# Mutating a minibinder against an N-acetyltransferase domain

A tryptophan on a β-strand is the most distinctive residue at this site on the target, an N-acetyltransferase domain-containing protein. The site also takes in loops and a helical surface of mixed hydrophobic and charged side chains.

Target: MTLRLAEVTAADFDAAIDLKVHPAQEHLVAPVVKSLAEAFVYPGIAWPRLIFDGDRLVGFLMAFLDIDFAGDGTGTDIRSGLWRLNIAAGEQGRGYGRFAVEAVAAEIRRRGGNRLTATWHSGEDGPERFYLRLGFRLTGEMSGDQVVGELALD

Starting binder, 66 residues: MIPYTEKQKKELLRAYSALRKIALERAKKKDKEFYEKLAEKFDEWLKDALEEFGFTEEDYKKILKE

Predicted starting complex, target first:
């Protein structure tokens, strides 16, 4: 197993947008092409990456890095975190999600950050157990209909 | 929610509109059901974004002309 991240390039674009999560999980995460549209309007802050296991495309992640959530220029609520995580159908349960979170955490730490924010749907069919097992804690905040979790990076 | 500036909101709506059209064109050539579903999702996301950002249909029409 040789896990790595790669930037999305013109050569990889069609493979990236054709990446499909399991049908049962389609309601939990936007498809890659939506994320790439969002990255287009947030250059330098949105951090989209393909996940490869050797030569196999197994997933996609998008982080957001150092966004001012306070919106008032004070810098009192700067957040970085995991915006999207898409694991290819049939590739779940193989450690790719943990790798993705650890890779985003490493980039946040490289930039001097100490926490990783994520949001998720809290139902039993959602990813809450995955995030809690990785050490995320609920903040009590809501983002739309999703809960907000946070992972401390020591 | 990820915050957007007013310029970014408009550019995102333009990107979704363009990608919806591309999906419909691809549906004519390959993977019809997949791309028709994708176009429907972009329409849904456009409606959600207009509501979230506070844009009317008239605002949207103006944004597409810019």
């Amino acid at each position: 197993m040789t896990l790595r991240l790669a930037e999305v390039t013109a050569a990889d674009f069609d493979a990236a947008i054709d990446l499909k999560v399991h049908p049962a999980q389609e309601h939990l995460v936007a498809p890659v092409v939506k994320s790439l549209a969002e990255a287009f309007v947030y250059p330098g802050i949105a951090w989209p990456r393909l996940i490869f296991d050797g030569d196999r495309l197994v997933g996609f992640l998008m982080a957001f890095l150092d966004i001012d959530f306070a919106g008032d220029g004070t810098g009192t609520d700067i957040r970085s975190g995991l915006w999207r995580l898409n694991i290819a159908a049939g590739e779940q349960g193989r450690g790719y999600g943990r790798f993705a979170v650890e890779a985003v955490a490493a980039e946040i730490r490289r930039r001097g950050g100490n926490r990783l924010t994520a949001t998720w749907h809290s139902g039993e069919d959602g990813p809450e157990r995955f995030y809690l097992r990785l050490g995320f804690r609920l903040t009590g905040e809501m983002s739309g209909d999703q809960v907000v979790g946070e992972l401390a990076l020591d | 929610m990820i915050p957007y500036t007013e310029k970014q909101k408009k550019e995102l709506l333009r990107a979704y509109s363009a990608l919806r059209k591309i999906a419909l064109e691809r549906a004519k050539k390959k993977d019809k059901e997949f791309y028709e579903k994708l176009a429907e999702k972009f329409d849904e996301w456009l409606k959600d974004a207009l509501e979230e950002f506070g844009f009317t249909e008239e605002d949207y029409k103006k944004i597409l002309k810019e």

The binder lays its N-terminal loop by the target's Trp83 and two helices along the adjoining surface. Every structure and outcome here is computed, with a model's interface score rather than an experiment ranking the designs. All mutations are in the binder, and each variant is built on and compared with the incumbent, the best design so far.

## Arginine in place of Tyr16

Tyr16, on the first helix, lies against the target's Lys34 and Ala37. With arginine there, computed binding goes down. The model cannot place the variant reliably, but an aromatic ring plausibly suits this surface better than a positive charge beside a lysine.

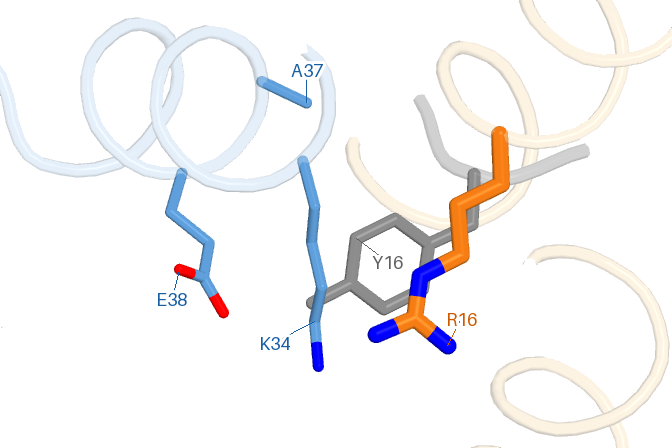
Arginine in place of Tyr16, with the old side chain gray, the new one orange, and the target's Lys34, Ala37 and Glu38 blue. These views use one predicted model apiece and draw its polar contacts as dashes; some don't hold up in repeat predictions, and the text doesn't count them.

## Tyrosine in place of Phe34

Phe34, on the second helix, rests on the target's Lys20. Tyrosine is superior by the score and is carried forward. The ring keeps that contact and gains a hydrogen bond to the backbone of the target's Ile17, probably the benefit of the added hydroxyl. The binder's Tyr16 also forms a hydrogen bond to the target's Lys34.

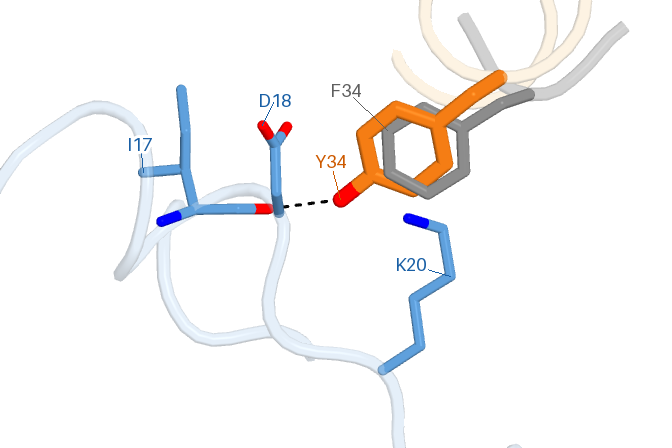
Tyrosine in place of Phe34, near the target's Ile17, Asp18 and Lys20.

## Lysine in place of Arg26

Arg26, on the first helix, touches the target's Phe13 and forms a salt bridge with its Asp14. Lysine is predicted to be severely damaging. The charge is conserved, and without a dependable model of the complex the cause is unclear. This incumbent may rely on arginine's broader charged group.

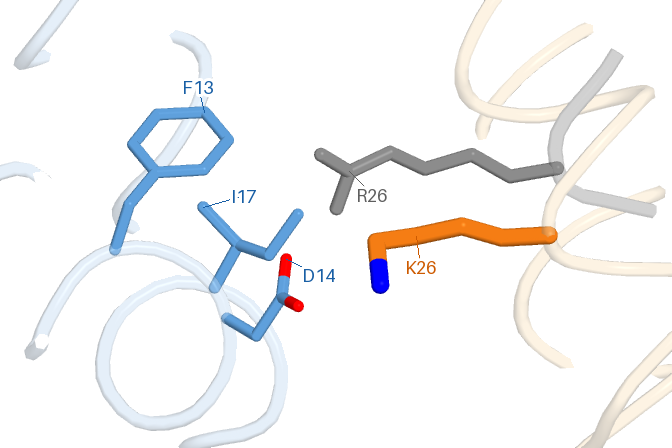
Lysine in place of Arg26, near the target's Phe13, Asp14 and Ile17.

## Isoleucine in place of Leu19, glutamine in place of Trp45

Leu19, on the first helix, contacts the target's Val33 and Ala37, while Trp45, on the second, covers its Pro31 and Lys34. Computed binding falls sharply, and no convincing arrangement emerges. Isoleucine branches nearer the backbone and glutamine gives up a broad ring, so either could spoil the packing.

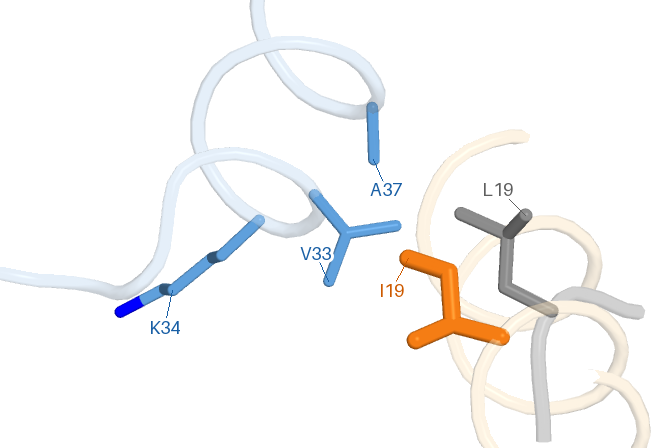
Isoleucine in place of Leu19, near the target's Val33, Lys34 and Ala37.

## Glycine in place of Glu11, leucine in place of Lys41

Glu11, on the first helix, leans on the target's Val41; the binder's Lys41, on the second, has no consistent partner. The pair is far inferior by the score, and its placement is uncertain. Glycine can loosen a helix, but nothing here identifies the responsible mutation or shows that either is harmful alone.

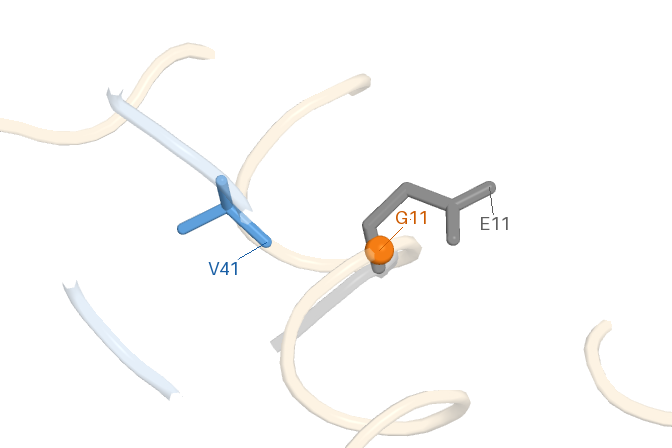
Glycine in place of Glu11, beside the target's Val41.

## Phenylalanine in place of Ala15, glutamine in place of Trp45

Ala15, on the first helix, just grazes the target's Ala37 and Phe40, and Trp45 covers its Pro31 and Lys34. The predicted damage is large, with no trustworthy complex to inspect. Both variants carrying Gln45 fare badly, which casts suspicion on losing the indole, although phenylalanine could also crowd position 15.

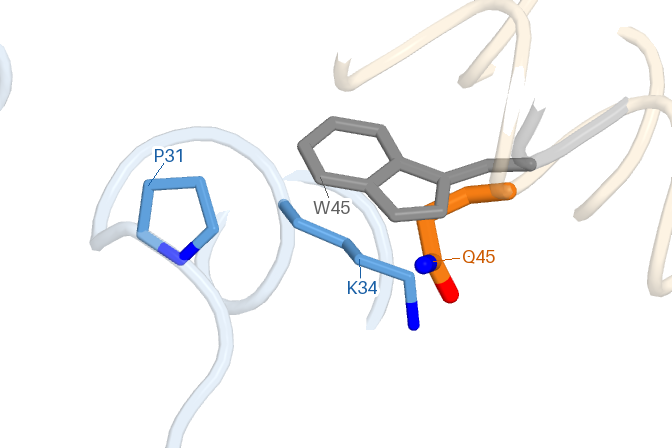
Glutamine in place of Trp45, overlaid on the earlier design's pose near the target's Pro31 and Lys34.

## Isoleucine in place of Arg26, tyrosine in place of Phe42

Arg26 meets the target's Phe13 and Asp14, and Phe42, on the second helix, sits on its Val33. Computed binding drops steeply, leaving the binder's position unresolved. Isoleucine cannot make the salt bridge, and tyrosine may push a hydroxyl into nonpolar surroundings; the two effects cannot be separated.

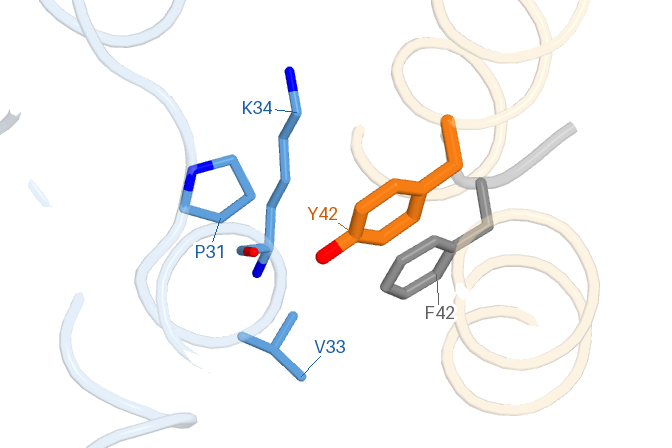
Tyrosine in place of Phe42, near the target's Pro31, Val33 and Lys34.

## Lysine in place of Glu44

Glu44, on the second helix, makes no lasting contact with the target. The charge reversal is inferior by the score. Lysine finds no partner either, and the distant binder Tyr4 loses touch with the target's Trp83. These contacts do not really explain the decline.

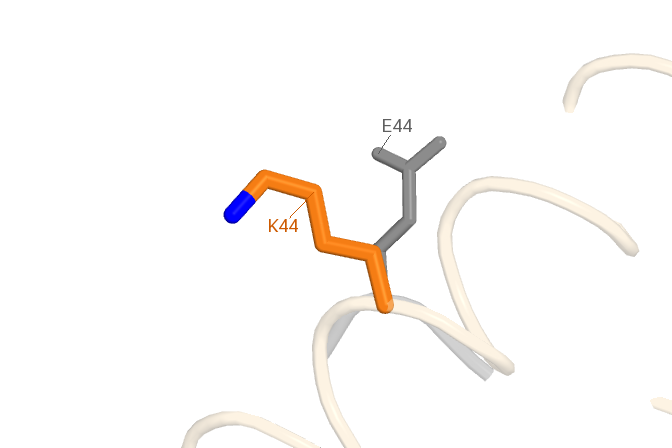
Lysine in place of Glu44, with no target residue close enough to draw.

## Lysine in place of Met1, methionine in place of Ala23

Met1 hydrogen-bonds through its backbone to the target's Ser143, while Ala23, on the first helix, has no regular partner. Computed binding goes up substantially, and this variant becomes the incumbent.

Lys1 keeps the backbone bond, and Met23 reaches the target's Val33. Salt bridges form from the binder's Arg26 and Asp31 to the target's Asp18 and Lys20, respectively. The binder's Leu38 shifts from the target's Val33 to Pro31, and Tyr4 leaves the target's Trp83. Extra hydrophobic reach and better charge pairing may contribute, but neither mutation is tested alone.

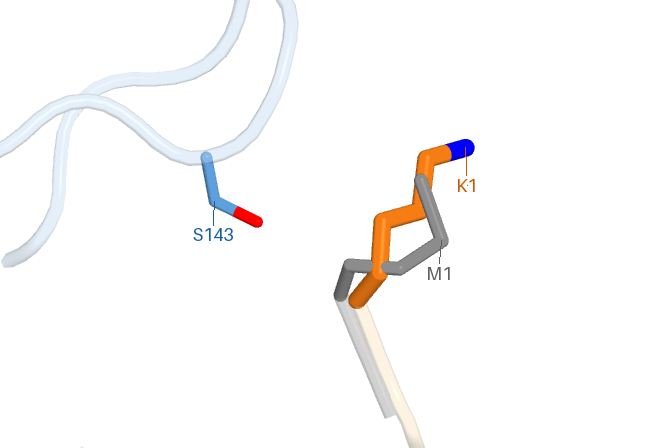
Lysine in place of Met1, beside the target's Ser143.

## Isoleucine in place of Pro3

Pro3, in the N-terminal loop, nestles against the target's Ile67 and Phe69 and makes a backbone hydrogen bond to its Tyr42. Isoleucine is predicted to be tolerated, without displacing the incumbent. The bond to Tyr42 survives while the side chain moves to the target's Gly71. Nearby contacts reshuffle, and Lys1 releases the target's Ser143, suggesting a loop with some freedom in how it sits.

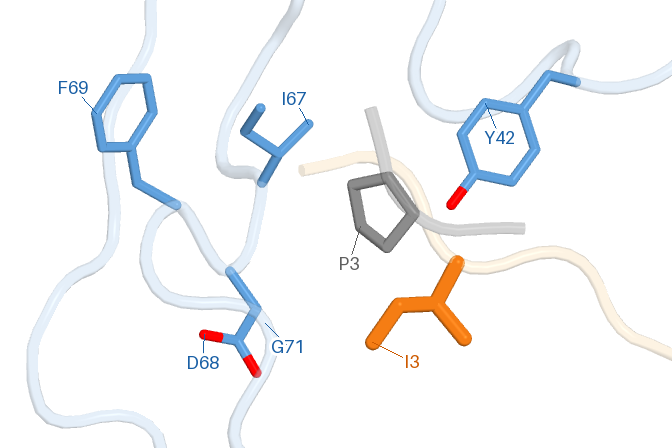
Isoleucine in place of Pro3, near the target's Tyr42, Ile67, Phe69 and Gly71.

## Leucine in place of Ile22, leucine in place of Lys41

Neither Ile22, on the first helix, nor Lys41, on the second, engages the target consistently. The pair is predicted to be advantageous, and both leucines are kept.

Leu22 brushes the target's Phe13, Leu41 brushes its Pro31, and the binder's Leu38 regains the target's Val33. Meanwhile the binder gives up Tyr16's hydrogen bond, Met23's contact with the target's Val33, and Arg26's bridge to the target's Asp18. With such mixed changes the reason is uncertain, though leucine favors helices and may help them settle against the hydrophobic surface.

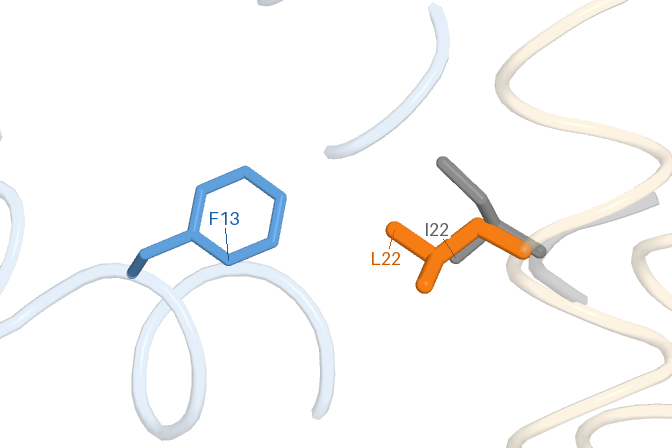
Leucine in place of Ile22, beside the target's Phe13.

## Valine in place of Ala15, lysine in place of Glu36

Ala15 only skims the target's Ala37 and Phe40, and Glu36, on the second helix, has no stable contact. Computed binding is essentially unchanged, so the incumbent stays. Val15 fits more fully against both target residues, while Lys36 remains unengaged. There appears to be room for valine, without an evident reward.

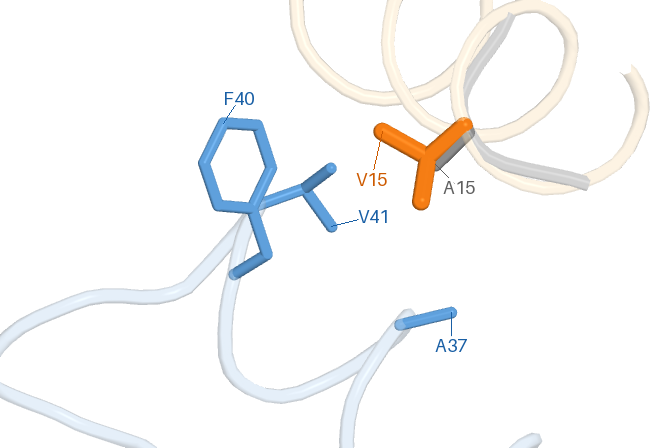
Valine in place of Ala15, near the target's Ala37, Phe40 and Val41.

## Valine in place of Ala15, lysine in place of Arg26

Ala15 lies at the edge of the target's Ala37 and Phe40, and Arg26 now pairs only with its Asp14. By the score this variant is level with the incumbent, which is retained. Val15 again fills out its contacts, and Lys26 keeps the salt bridge while touching the target's Ile17. Lysine's earlier cost thus seems to depend on context: the intervening mutations, or valine itself, may compensate.

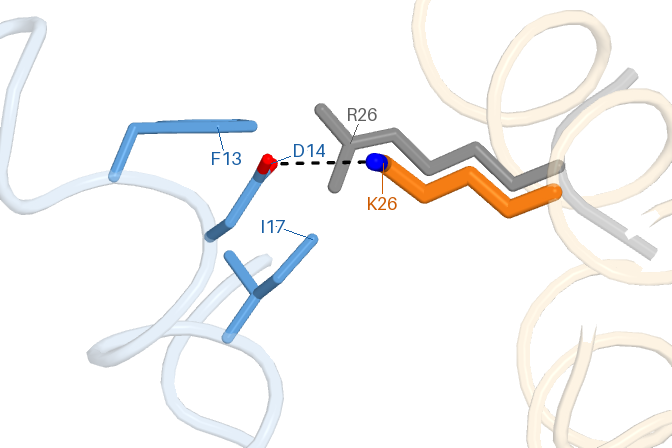
Lysine in place of Arg26, near the target's Phe13, Asp14 and Ile17.

## Lysine in place of Leu12

Leu12, on the first helix, is tucked against the target's Ala37, Glu38 and Val41. Lysine sends computed binding down sharply. It scarcely reaches Val41 and makes no salt bridge with Glu38. The binder's loop suffers too, as Ile2 loses the target's Phe64 and Phe69 and Lys1 loses its Ser143. The likely explanation is that this spot needs nonpolar bulk, despite the neighboring acid.

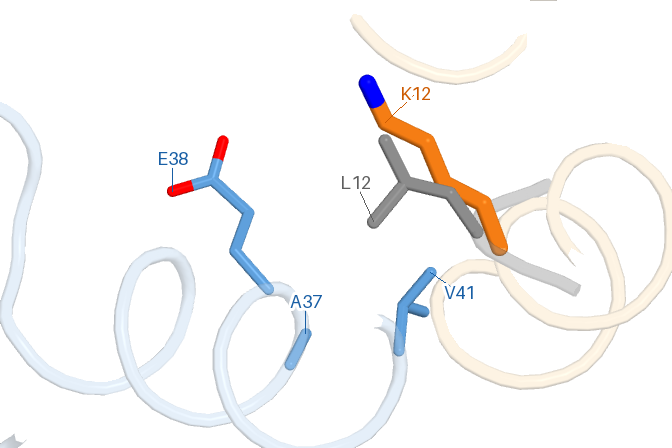
Lysine in place of Leu12, near the target's Ala37, Glu38 and Val41.

## Glycine in place of Glu11, proline in place of Lys32

Glu11 rests on the target's Val41, and Lys32, at the start of the second helix, has no persistent partner. The pair is predicted to be neutral and is not adopted. Gly11 retains only a faint touch on Val41, which the binder's Gln8 now packs against, perhaps making up the difference. Pro32 stays clear of the target, and a helix's first turn often accommodates proline.

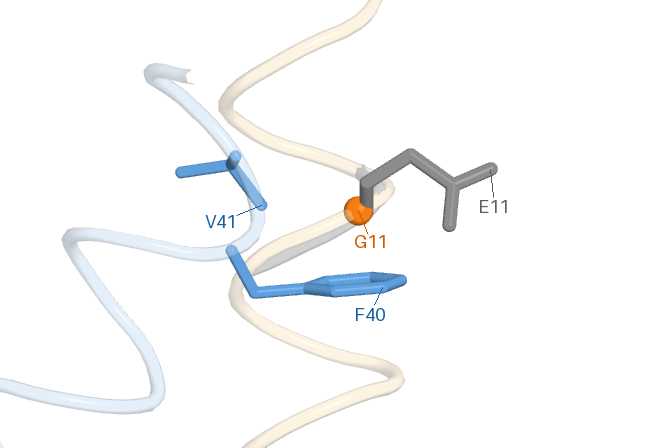
Glycine in place of Glu11, near the target's Phe40 and Val41.

## Alanine in place of Glu11, isoleucine in place of Tyr34

Glu11 contacts the target's Val41; Tyr34 lies on its Lys20 and hydrogen-bonds to the backbone of its Ile17. This variant is markedly inferior by the score.

Ala11 preserves its contact, but Ile34 loses the hydrogen bond and hardly meets Lys20. Salt bridges from the binder's Lys30 and Asp31 to the target's Asp18 and Lys20 disappear, as does Leu38's contact with the target's Val33. Since this incumbent accepts even glycine at position 11, losing tyrosine is the likelier cause, though it is not isolated.

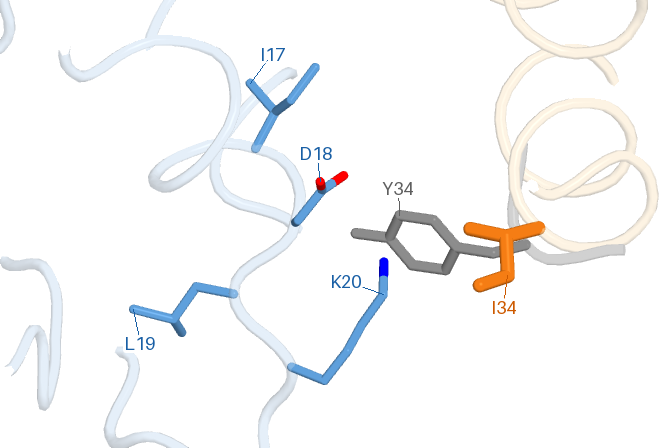
Isoleucine in place of Tyr34, near the target's Ile17, Asp18, Leu19 and Lys20.

## Glycine in place of Glu11, lysine in place of Arg26

Glu11 sits against the target's Val41, and Arg26 pairs with its Asp14. Computed binding holds about steady, and the incumbent stands. Gly11 makes only marginal contact, while Lys26 maintains the salt bridge and reaches the target's Ile17. The binder's Asp31 loses the target's Lys20 and approaches the like-charged Asp18, a cost perhaps offset by Leu22 and Tyr34 packing on the target's Phe13 and Asp18, respectively.

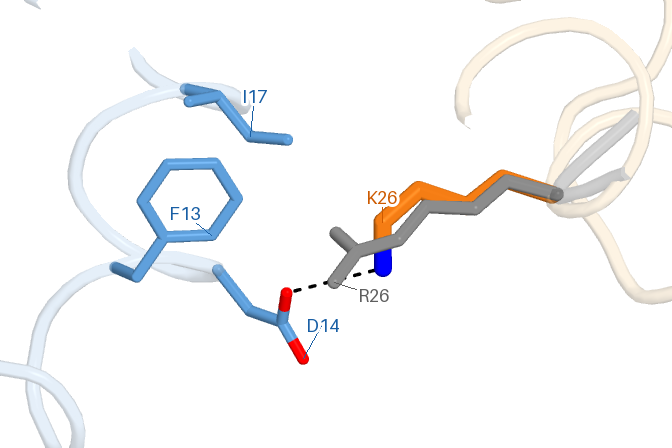
Lysine in place of Arg26, beside the target's Phe13, Asp14 and Ile17.

## The resulting design

The best design overall carries Lys1, Leu22, Met23, Tyr34 and Leu41. It is far superior to the start by the score, and its interface is predicted with confidence.

Final binder: KIPYTEKQKKELLRAYSALRKLMLERAKKKDKEYYEKLAELFDEWLKDALEEFGFTEEDYKKILKE

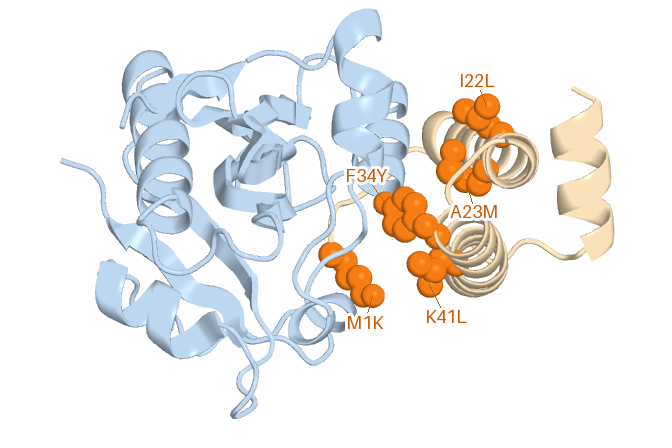
The final complex, with the target pale blue, the binder pale orange, and side chains that differ from the start as orange spheres.

## What this target wants

The predictions favor a hydrophobic center, with binder Leu12 against the target's Ala37, Glu38 and Val41. Binder Tyr16, Leu19, Leu38, Phe42 and Trp45 extend that packing over the target's Pro31, Val33, Lys34 and Ala37, though the evidence for Leu19, Phe42 and Trp45 comes only from paired mutations. At one end, binder Ile2 meets the aromatic cluster around the target's Trp83; like Leu38, it is never mutated.

At the polar edge, the predictions favor tyrosine at binder position 34, offering both a ring and a hydrogen bond to the target's backbone. They also favor a positive residue at 26 facing the target's Asp14, with arginine the safer choice. Binder Lys30 and Tyr35 engage the target's Asp18, and Asp31 its Lys20.

In the later designs, binder positions 3, 11, 15, 32 and 36 accept some change. The computed results argue against positive charges at 12, 16 and 44, and against giving up the rings at 34 and 45.